Reading single substitutions in a nanobody against the DUF695 domain-containing protein from Hyphomicrobiales

Target, the DUF695 domain-containing protein: MRRKGELSRAAIDHGWPFQVALPTEDERGERLRFDRDAERFCRGLHLSLAPRQHHVCRDDKWWTIYCFAEAEHAERFRKAFDGVPFDPRERGKGRSWMKWEASPKHRGP
Starting nanobody, the first baseline: EVQLVESGGGLVQTGDSLRLSCAASGSSSEILIMAWFRQAPGKQRELVARVYLSGYKRYADFAKVRFTISRDTAKQTVYLQMSSLRPEDTAVYYCAVLNYVGDYWGQGTQVTVSS

Computed backbone of the complex, before any changes:
Amino acid sequence: MRRKGELSRAAIDHGWPFQVALPTEDERGERLRFDRDAERFCRGLHLSLAPRQHHVCRDDKWWTIYCFAEAEHAERFRKAFDGVPFDPRERGKGRSWMKWEASPKHRGP
Amino acid sequence: EVQLVESGGGLVQTGDSLRLSCAASGSSSEILIMAWFRQAPGKQRELVARVYLSGYKRYADFAKVRFTISRDTAKQTVYLQMSSLRPEDTAVYYCAVLNYVGDYWGQGTQVTVSS
């Protein structure tokens, strides 16, 4: 399944449990700009970003999950990029591993 | 320590356009994000728009059609072009920036839109 040497999602959830979801940019140019800004932000502030991101789907929309080893780093990133907290326990199980199955806890209007 | 100088606020009529400017100086590192927020009397401060170093932009829903954010990296200045202004746009508009050290806020500039 995974390439040799690649960390499993379970290993990432264990080592980097503080996670932030952002909508995945569909347009390539905007995605490249976003990736550059996120990389500079995390590298320049020495944030504890995991070696790779993962993706989940909800309501036919893709989300990119940024995983951090420290809660303060995740919150710093979340505020800067207007992200949503992601709980790894809300990821689907088995064949549904790419689904975001639970709604984030929050108060609606 | 970053110093922010906002300008361009004032009293205008419904339907007018207005351009806000905010010049940043004294940053010891790159400014990663420049943003405009606003706060109407009795309301919480809310995001209007952000622009990132790469030119990537994010807008609040109310601003997507009528407002445009831009930055001039050489001048370290962020602009907010507001069009088709309405009385509900009346607020103090705040410039905010983020560099590698922290967040910095301007003193705000008043925008008042009369009917």

Every structure and every outcome described here is computed; none has been measured in a laboratory.

Design 1. Problem: Residues are numbered sequentially along each chain. Binder Tyr52 lies in CDR2, and Y52E replaces its aromatic ring with a shorter, negatively charged side chain. How does the design fare? Solution: It ranks far lower, so the baseline keeps Tyr52. That tyrosine packs on the target's Asp37 and Phe81, and its side chain hydrogen-bonds to the backbone of target Ala80. The model cannot place Glu52 with any confidence. A likely reason is that a negative charge is unwelcome near the acidic Asp37.

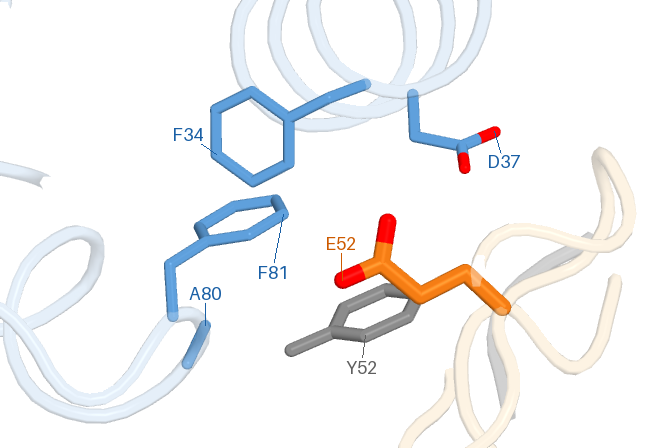
Close-up of Y52E, with the old side chain in gray, the new one in orange and target residues Phe34, Asp37, Ala80 and Phe81 in blue. Dashes in these pictures mark polar contacts in a single prediction; a bond that most other predictions lack is treated as absent in the text.

Design 2. Problem: Binder Gly55 is also in CDR2. G55S adds a small polar side chain where there was none. Does the loop tolerate it? Solution: The modelled interaction gets weaker, and the glycine stays. Gly55 only brushes the target's Arg33, and Ser55 has no reliable modelled position. With so little contact to lose, the contacts do not explain the drop.

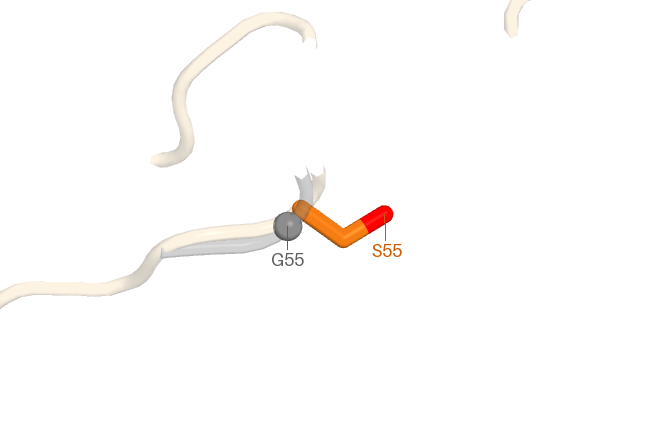
Close-up of G55S, where no target residue is close enough to be drawn.

Design 3. Problem: Two substitutions arrive together, R50G/Y100E. The first removes a long, positive side chain from CDR2; the second puts a negative charge in place of an aromatic ring in CDR3. What happens to the ranking? Solution: The pair is computed to be strongly unfavorable, and neither change is kept. In the baseline, binder Arg50 hydrogen-bonds to the backbone of target Lys79, while binder Tyr100 packs on target Gly44 and Leu45. Neither replacement is placed confidently. Glycine has no side chain with which to replace arginine's hydrogen bond, which probably hurts, but this design cannot divide the loss between the two positions.

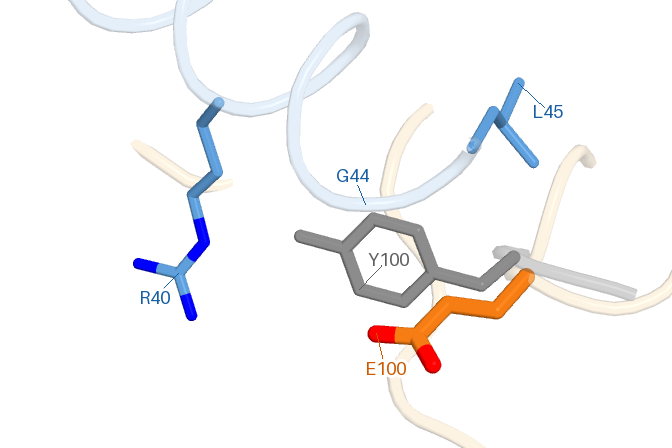
Close-up of Y100E with target residues Arg40, Gly44 and Leu45.

Design 4. Problem: Binder Tyr56 sits in CDR2, and Y56G strips it back to the backbone. How much does the side chain matter? Solution: A great deal, by this prediction: the design ranks far lower and the baseline stands. Tyr56 hydrogen-bonds to target Glu25 and packs on target Glu25, Glu30 and Phe34. Gly56 has no confident placement, and it has no side chain to fill the space, which probably accounts for much of the loss.

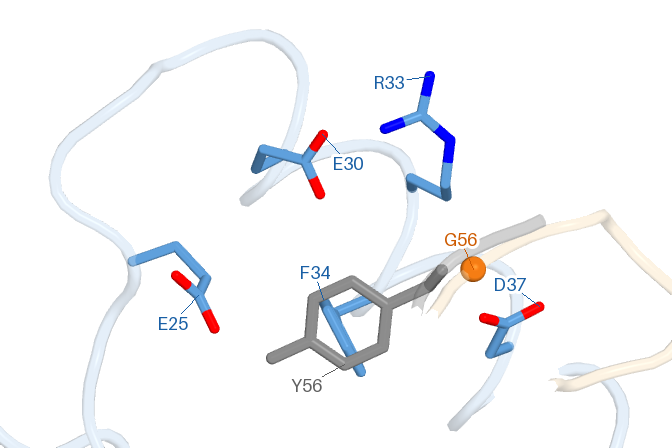
Close-up of Y56G with target residues Glu25, Glu30, Arg33, Phe34 and Asp37.

Design 5. Problem: Binder Leu98 is in CDR3. L98V keeps the side chain greasy but makes it smaller. Is the trim harmful or helpful? Solution: The modelled interaction gets much stronger, and Val98 joins the baseline. Leu98 packs on target Phe41, whereas Val98 makes only light contact with Phe41 and Arg76. The gains appear nearby: binder Ile33 now packs on Phe41 as well as Ala80, and binder Asp103 forms a salt bridge with target Arg76. Tyr100 gives up its packing on Leu45. Perhaps the smaller valine lets its neighbors settle better.

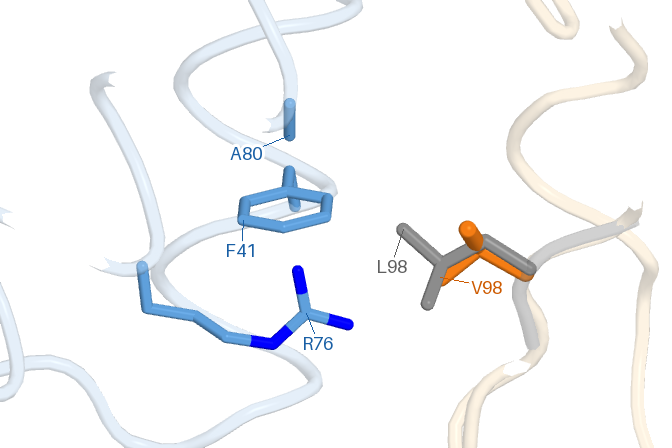
Close-up of L98V with target residues Phe41, Arg76 and Ala80.

Design 6. Problem: Position 56 is revisited in the new baseline. Y56V swaps the tyrosine for a small, branched, greasy side chain. Is that enough to hold the site? Solution: Not here; the design ranks lower, and Tyr56 remains. Val56 packs on target Glu30, Arg33 and Phe34, but the hydrogen bond to Glu25 is gone. There is compensation: binder Arg58 forms a salt bridge with Glu25 and packs on Phe34, which binder Tyr52 also reaches. The lost polar contact may outweigh these gains, though the contacts alone do not settle it.

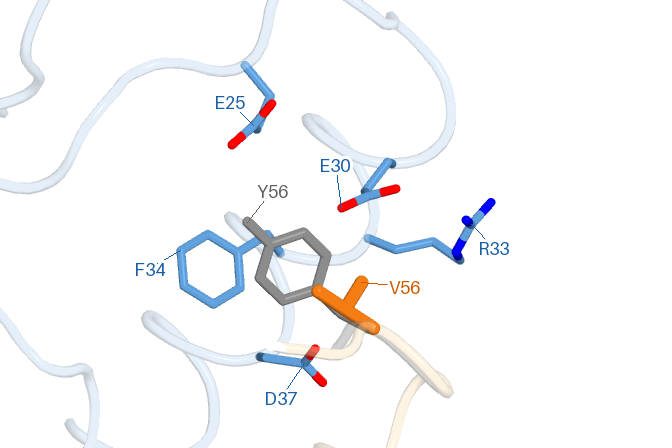
Close-up of Y56V with target residues Glu25, Glu30, Arg33, Phe34 and Asp37.

Design 7. Problem: Y52F/Y100A removes only a hydroxyl group in CDR2 but most of a side chain in CDR3. Where does that leave the design? Solution: Far below the baseline, which is unchanged. Phe52 still packs on target Asp37 and Phe81, yet the hydrogen bond to the backbone of Ala80 disappears. Ala100 has only slight contact with target Gly44 and Leu45, where Tyr100 packed on Gly44. Phenylalanine cannot make the missing hydrogen bond through its side chain, a plausible part of the cost, but the two changes are not separated.

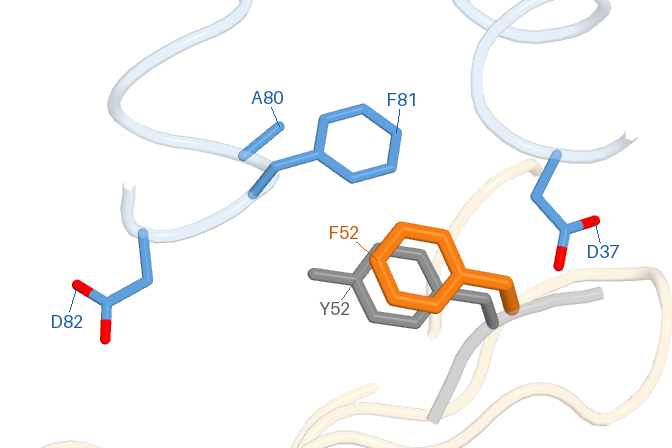
Close-up of Y52F with target residues Asp37, Ala80, Phe81 and Asp82.

Design 8. Problem: Binder Asp103 is in CDR3, and D103V exchanges its negative charge for a greasy side chain. Does the charge earn its place? Solution: The substitution is computed to be highly unfavorable, so Asp103 stays. It forms the salt bridge with target Arg76 that appeared along with Val98. Val103 is not confidently placed and, being uncharged, cannot restore that bridge, which likely explains the fall.

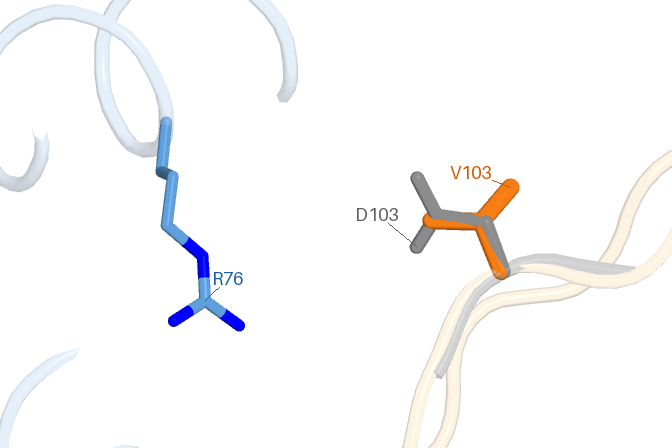
Close-up of D103V with target residue Arg76.

Design 9. Problem: I33F/Y52M changes a CDR1 residue to a larger aromatic one and a CDR2 aromatic to a flexible, greasy one. Can the two compensate for each other? Solution: The pair ranks far lower, and both original residues remain. Ile33 packs on target Phe41 and Ala80; Tyr52 packs on Asp37 and Phe81 and hydrogen-bonds to the backbone of Ala80. Neither new side chain has a dependable modelled position. Methionine has no hydroxyl to replace tyrosine's, which may contribute, but Phe33's share is unknown.

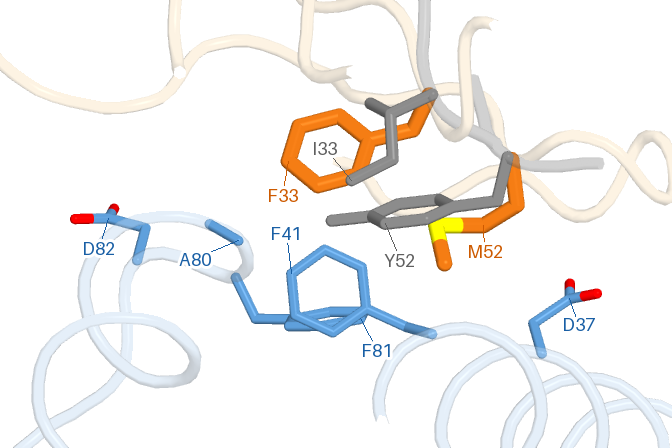
Close-up of I33F/Y52M with target residues Asp37, Phe41, Ala80, Phe81 and Asp82.

Design 10. Problem: Binder Ser54, in CDR2, is small and neutral. S54D makes it slightly larger and negatively charged. What follows? Solution: The modelled interaction becomes much weaker, and serine is retained. Ser54 is busy: it packs on target Arg33, its side chain hydrogen-bonds to target Asp37, and its backbone hydrogen-bonds to Arg33 and Asp37. Asp54 cannot be placed confidently. Repulsion between two acidic residues, Asp54 and Asp37, is a reasonable suspect, even with the positive Arg33 close by.

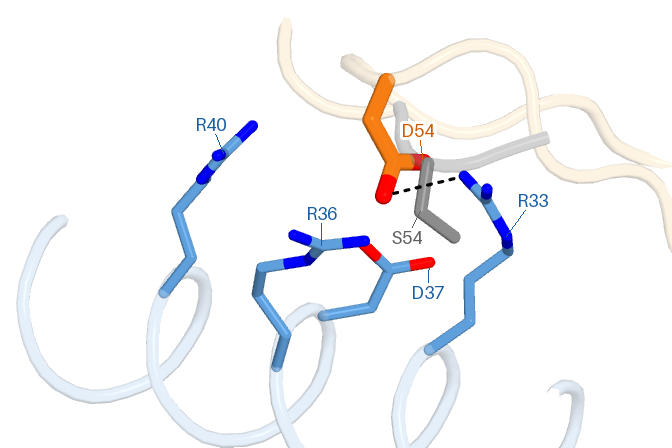
Close-up of S54D with target residues Arg33, Arg36, Asp37 and Arg40.

Design 11. Problem: Y52W keeps an aromatic side chain in CDR2 but makes it bulkier. Is aromaticity sufficient? Solution: No, according to the model: the design ranks far lower and Tyr52 holds its place. Trp52 still packs on target Asp37 and Phe81, but the hydrogen bond to the backbone of Ala80 is lost, and binder Tyr56 no longer packs on target Glu30. As with phenylalanine, packing survives without the polar contact, suggesting that the hydroxyl matters.

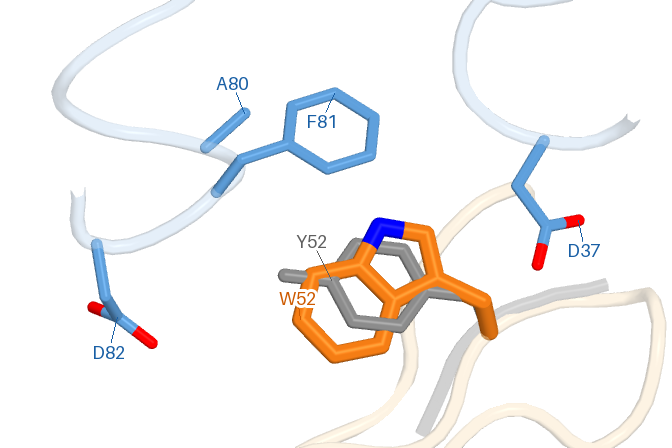
Close-up of Y52W with target residues Asp37, Ala80, Phe81 and Asp82.

Design 12. Problem: L32Y/Y100G adds an aromatic residue in CDR1 and removes one from CDR3. Is this a fair trade? Solution: The pair is computed to be favorable, and both substitutions enter the baseline. Leu32 packs only on target Phe41, whereas Tyr32 covers Arg40, Phe41, Gly44 and Leu45. Gly100 retains faint contact with Gly44 and Leu45, the area Tyr100 used to serve. The larger Tyr32 may take over that surface, though the pair does not show what each change contributes.

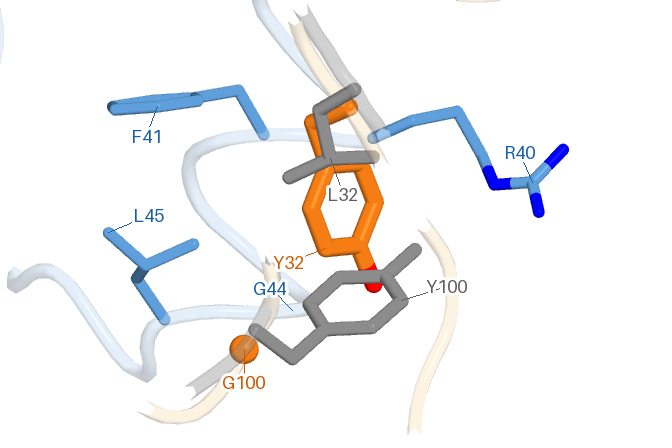
Close-up of L32Y/Y100G with target residues Arg40, Phe41, Gly44 and Leu45.

Design 13. Problem: Y56V returns, now in a baseline that carries Tyr32 and Gly100. Does the changed background alter the answer? Solution: It does. The design ranks higher this time, and Val56 is carried forward. Val56 packs on target Glu30 and Phe34 and again gives up the hydrogen bond to Glu25. Binder Arg58 now forms salt bridges with both Glu25 and Glu30, at the price of its hydrogen bond to the backbone of Phe81, and Tyr52 gains packing on Phe34. Pairing a positive side chain with two acidic ones may tip the balance, but why the background matters is not clear from the contacts.

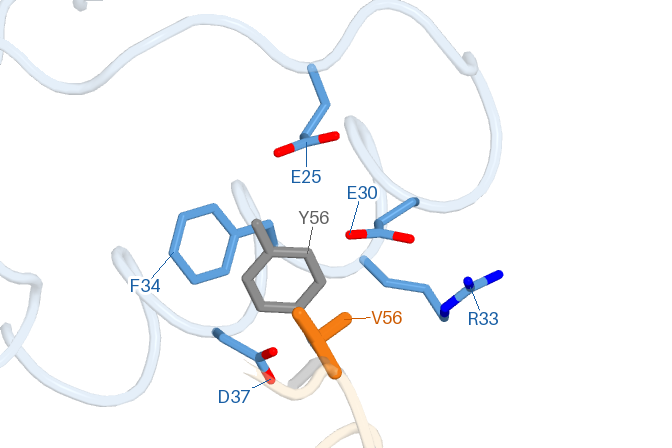
Close-up of Y56V in the newer baseline, with target residues Glu25, Glu30, Arg33, Phe34 and Asp37.

Design 14. Problem: Binder Leu53, in CDR2, is cut down to a methyl group by L53A. What does the lost bulk cost? Solution: Almost nothing: the ranking is essentially unchanged, and the baseline keeps leucine. Leu53 packs on target Arg40, while Ala53 only grazes Asp37 and Arg40. That greasy contact with a charged residue probably contributes little.

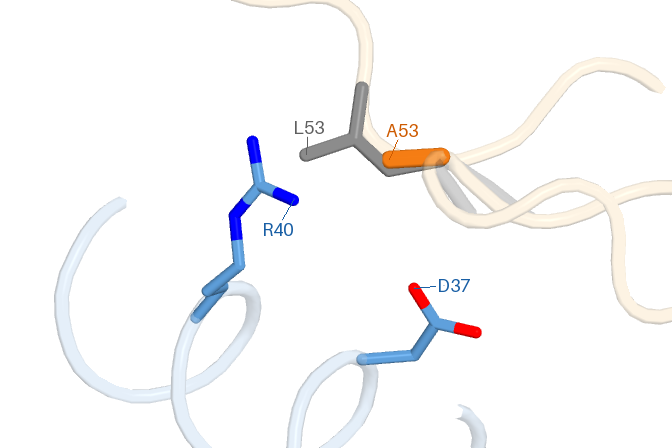
Close-up of L53A with target residues Asp37 and Arg40.

Design 15. Problem: Y52I tests a greasy, non-aromatic residue at position 52. Can it stand in for tyrosine? Solution: The design falls far below the baseline, and Tyr52 stays. Ile52 keeps packing on target Phe34 and Asp37 but loses Phe81 and the hydrogen bond to the backbone of Ala80. Binder Arg50 also loses its hydrogen bonds to the backbone of Lys79 and Ala80, and Tyr32 its packing on Gly44. New packing by Ile33 on Phe81 and by Arg58 on target Pro23 does not make up for this. Isoleucine's lack of a polar group is a likely factor.

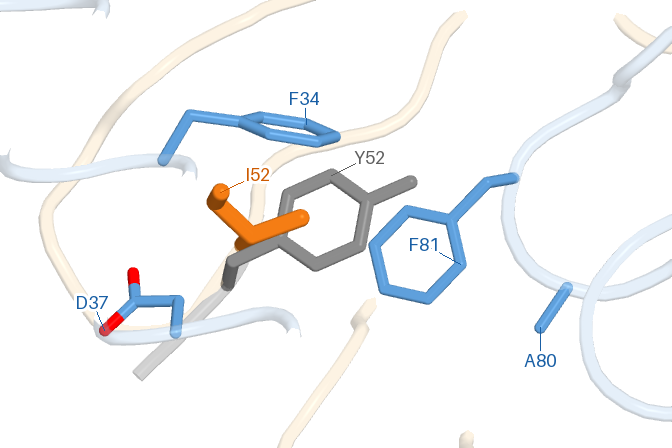
Close-up of Y52I with target residues Phe34, Asp37, Ala80 and Phe81.

Design 16. Problem: I33V/L53N trims a greasy CDR1 residue and makes a CDR2 residue polar. How does the pair rank? Solution: Lower than the baseline, so neither is adopted. Val33 still packs on target Phe41 but not on Ala80, perhaps because it is smaller. Asn53 has only marginal contact with Asp37 and Arg40, while binder Glu30 gains packing on Arg40. The blame cannot be assigned to either change alone.

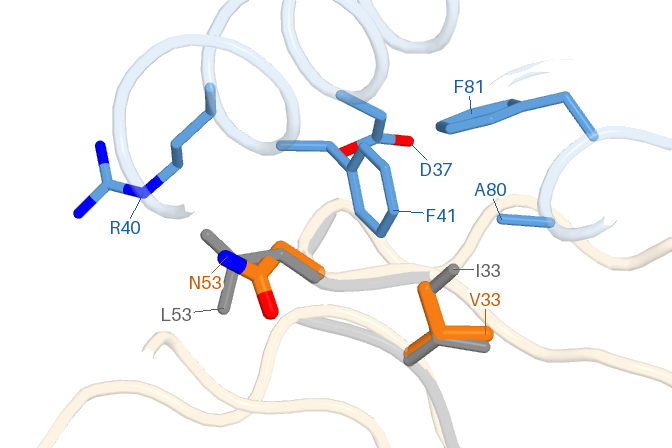
Close-up of I33V/L53N with target residues Asp37, Arg40, Phe41, Ala80 and Phe81.

Design 17. Problem: R50G is now tried by itself. Does the arginine matter on its own? Solution: Yes, in the model: the design ranks far lower, and Arg50 is kept. Arg50 hydrogen-bonds to the backbone of target Lys79 and Ala80 and packs on Ala80; Gly50 holds no lasting contact. Tyr52 loses its hydrogen bond to the backbone of Ala80 as well, Tyr32 its packing on Gly44, and Val56 its packing on target Glu30. Ile33, Leu47 and Arg58 pick up new contacts with Phe81, Asp82 and the backbone of Pro23, respectively, without rescuing the design. Losing the whole arginine side chain is the simplest explanation.

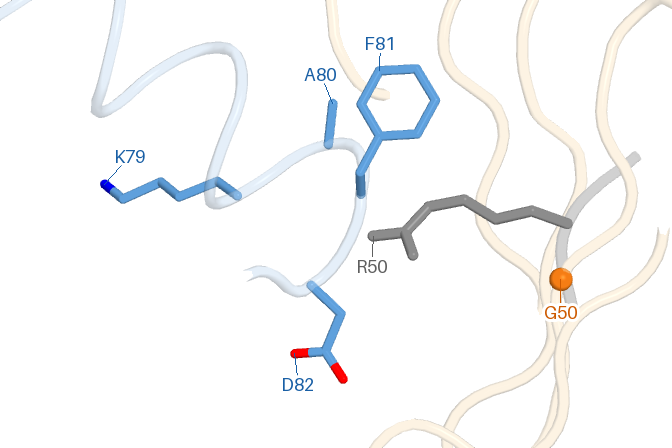
Close-up of R50G with target residues Lys79, Ala80, Phe81 and Asp82.

Design 18. Problem: Y32L puts the original leucine back in CDR1 while Gly100 remains. Is the tyrosine still needed? Solution: The modelled interaction weakens greatly, and Tyr32 stays. Leu32 packs on target Phe41 alone, giving up Arg40, Gly44 and Leu45, and Val56 loses its packing on target Glu30. Leucine's smaller, non-aromatic side chain probably leaves too much of this surface uncovered when position 100 is glycine.

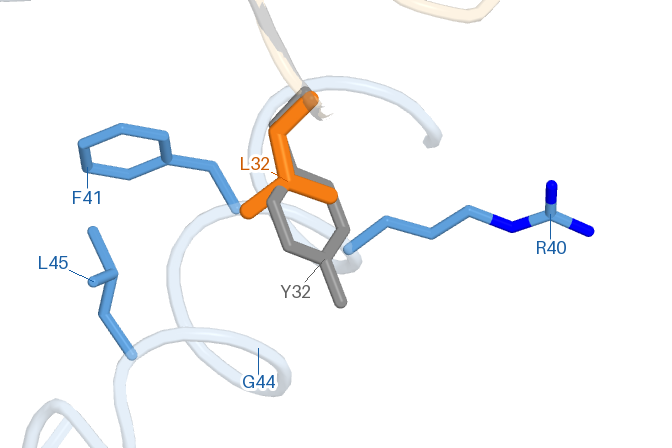
Close-up of Y32L with target residues Arg40, Phe41, Gly44 and Leu45.

The best design overall is therefore the baseline that stands after Design 13. It carries L98V, L32Y, Y100G and Y56V, and it ranks far higher than the starting nanobody.

Final nanobody: EVQLVESGGGLVQTGDSLRLSCAASGSSSEIYIMAWFRQAPGKQRELVARVYLSGVKRYADFAKVRFTISRDTAKQTVYLQMSSLRPEDTAVYYCAVVNGVGDYWGQGTQVTVSS

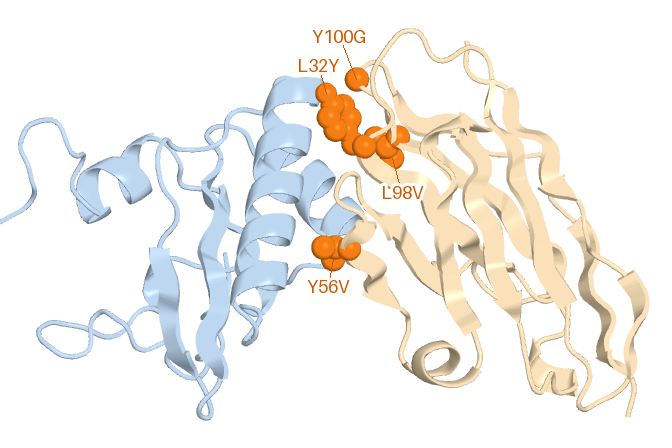
The whole final complex, with the target in pale blue, the binder in pale orange and the side chains that differ from the start as orange spheres.

What does this target want from a binder? The predictions favor tyrosine at position 52 most consistently: glutamate, tryptophan and isoleucine each rank far lower alone, as do phenylalanine and methionine in pairs. Packing there seems insufficient without a hydrogen bond to the backbone of Ala80. They also favor arginine at 50, where a long, polar side chain reaches the backbone of Lys79 and Ala80, and a small, neutral serine at 54, beside Asp37. Added negative charge near Asp37 is best avoided, and Gly55 is better left alone.

Around Phe41 and Arg76, the predictions favor a compact valine at 98 and an acidic Asp103. Tyrosine at 32 suits the surface formed by Arg40, Phe41, Gly44 and Leu45, at least with glycine at 100; that glycine was never tested alone. Position 56 needs a side chain, but whether valine beats tyrosine depends on the rest of the binder. Leu53 can shrink to alanine at little predicted cost, while the effects of changing Ile33 remain unresolved because it was altered only in pairs. Binder Glu30 and Arg58, which form salt bridges with target Arg40 and with target Glu25 and Glu30, were never varied, so their importance is only suggested by the modelled contacts.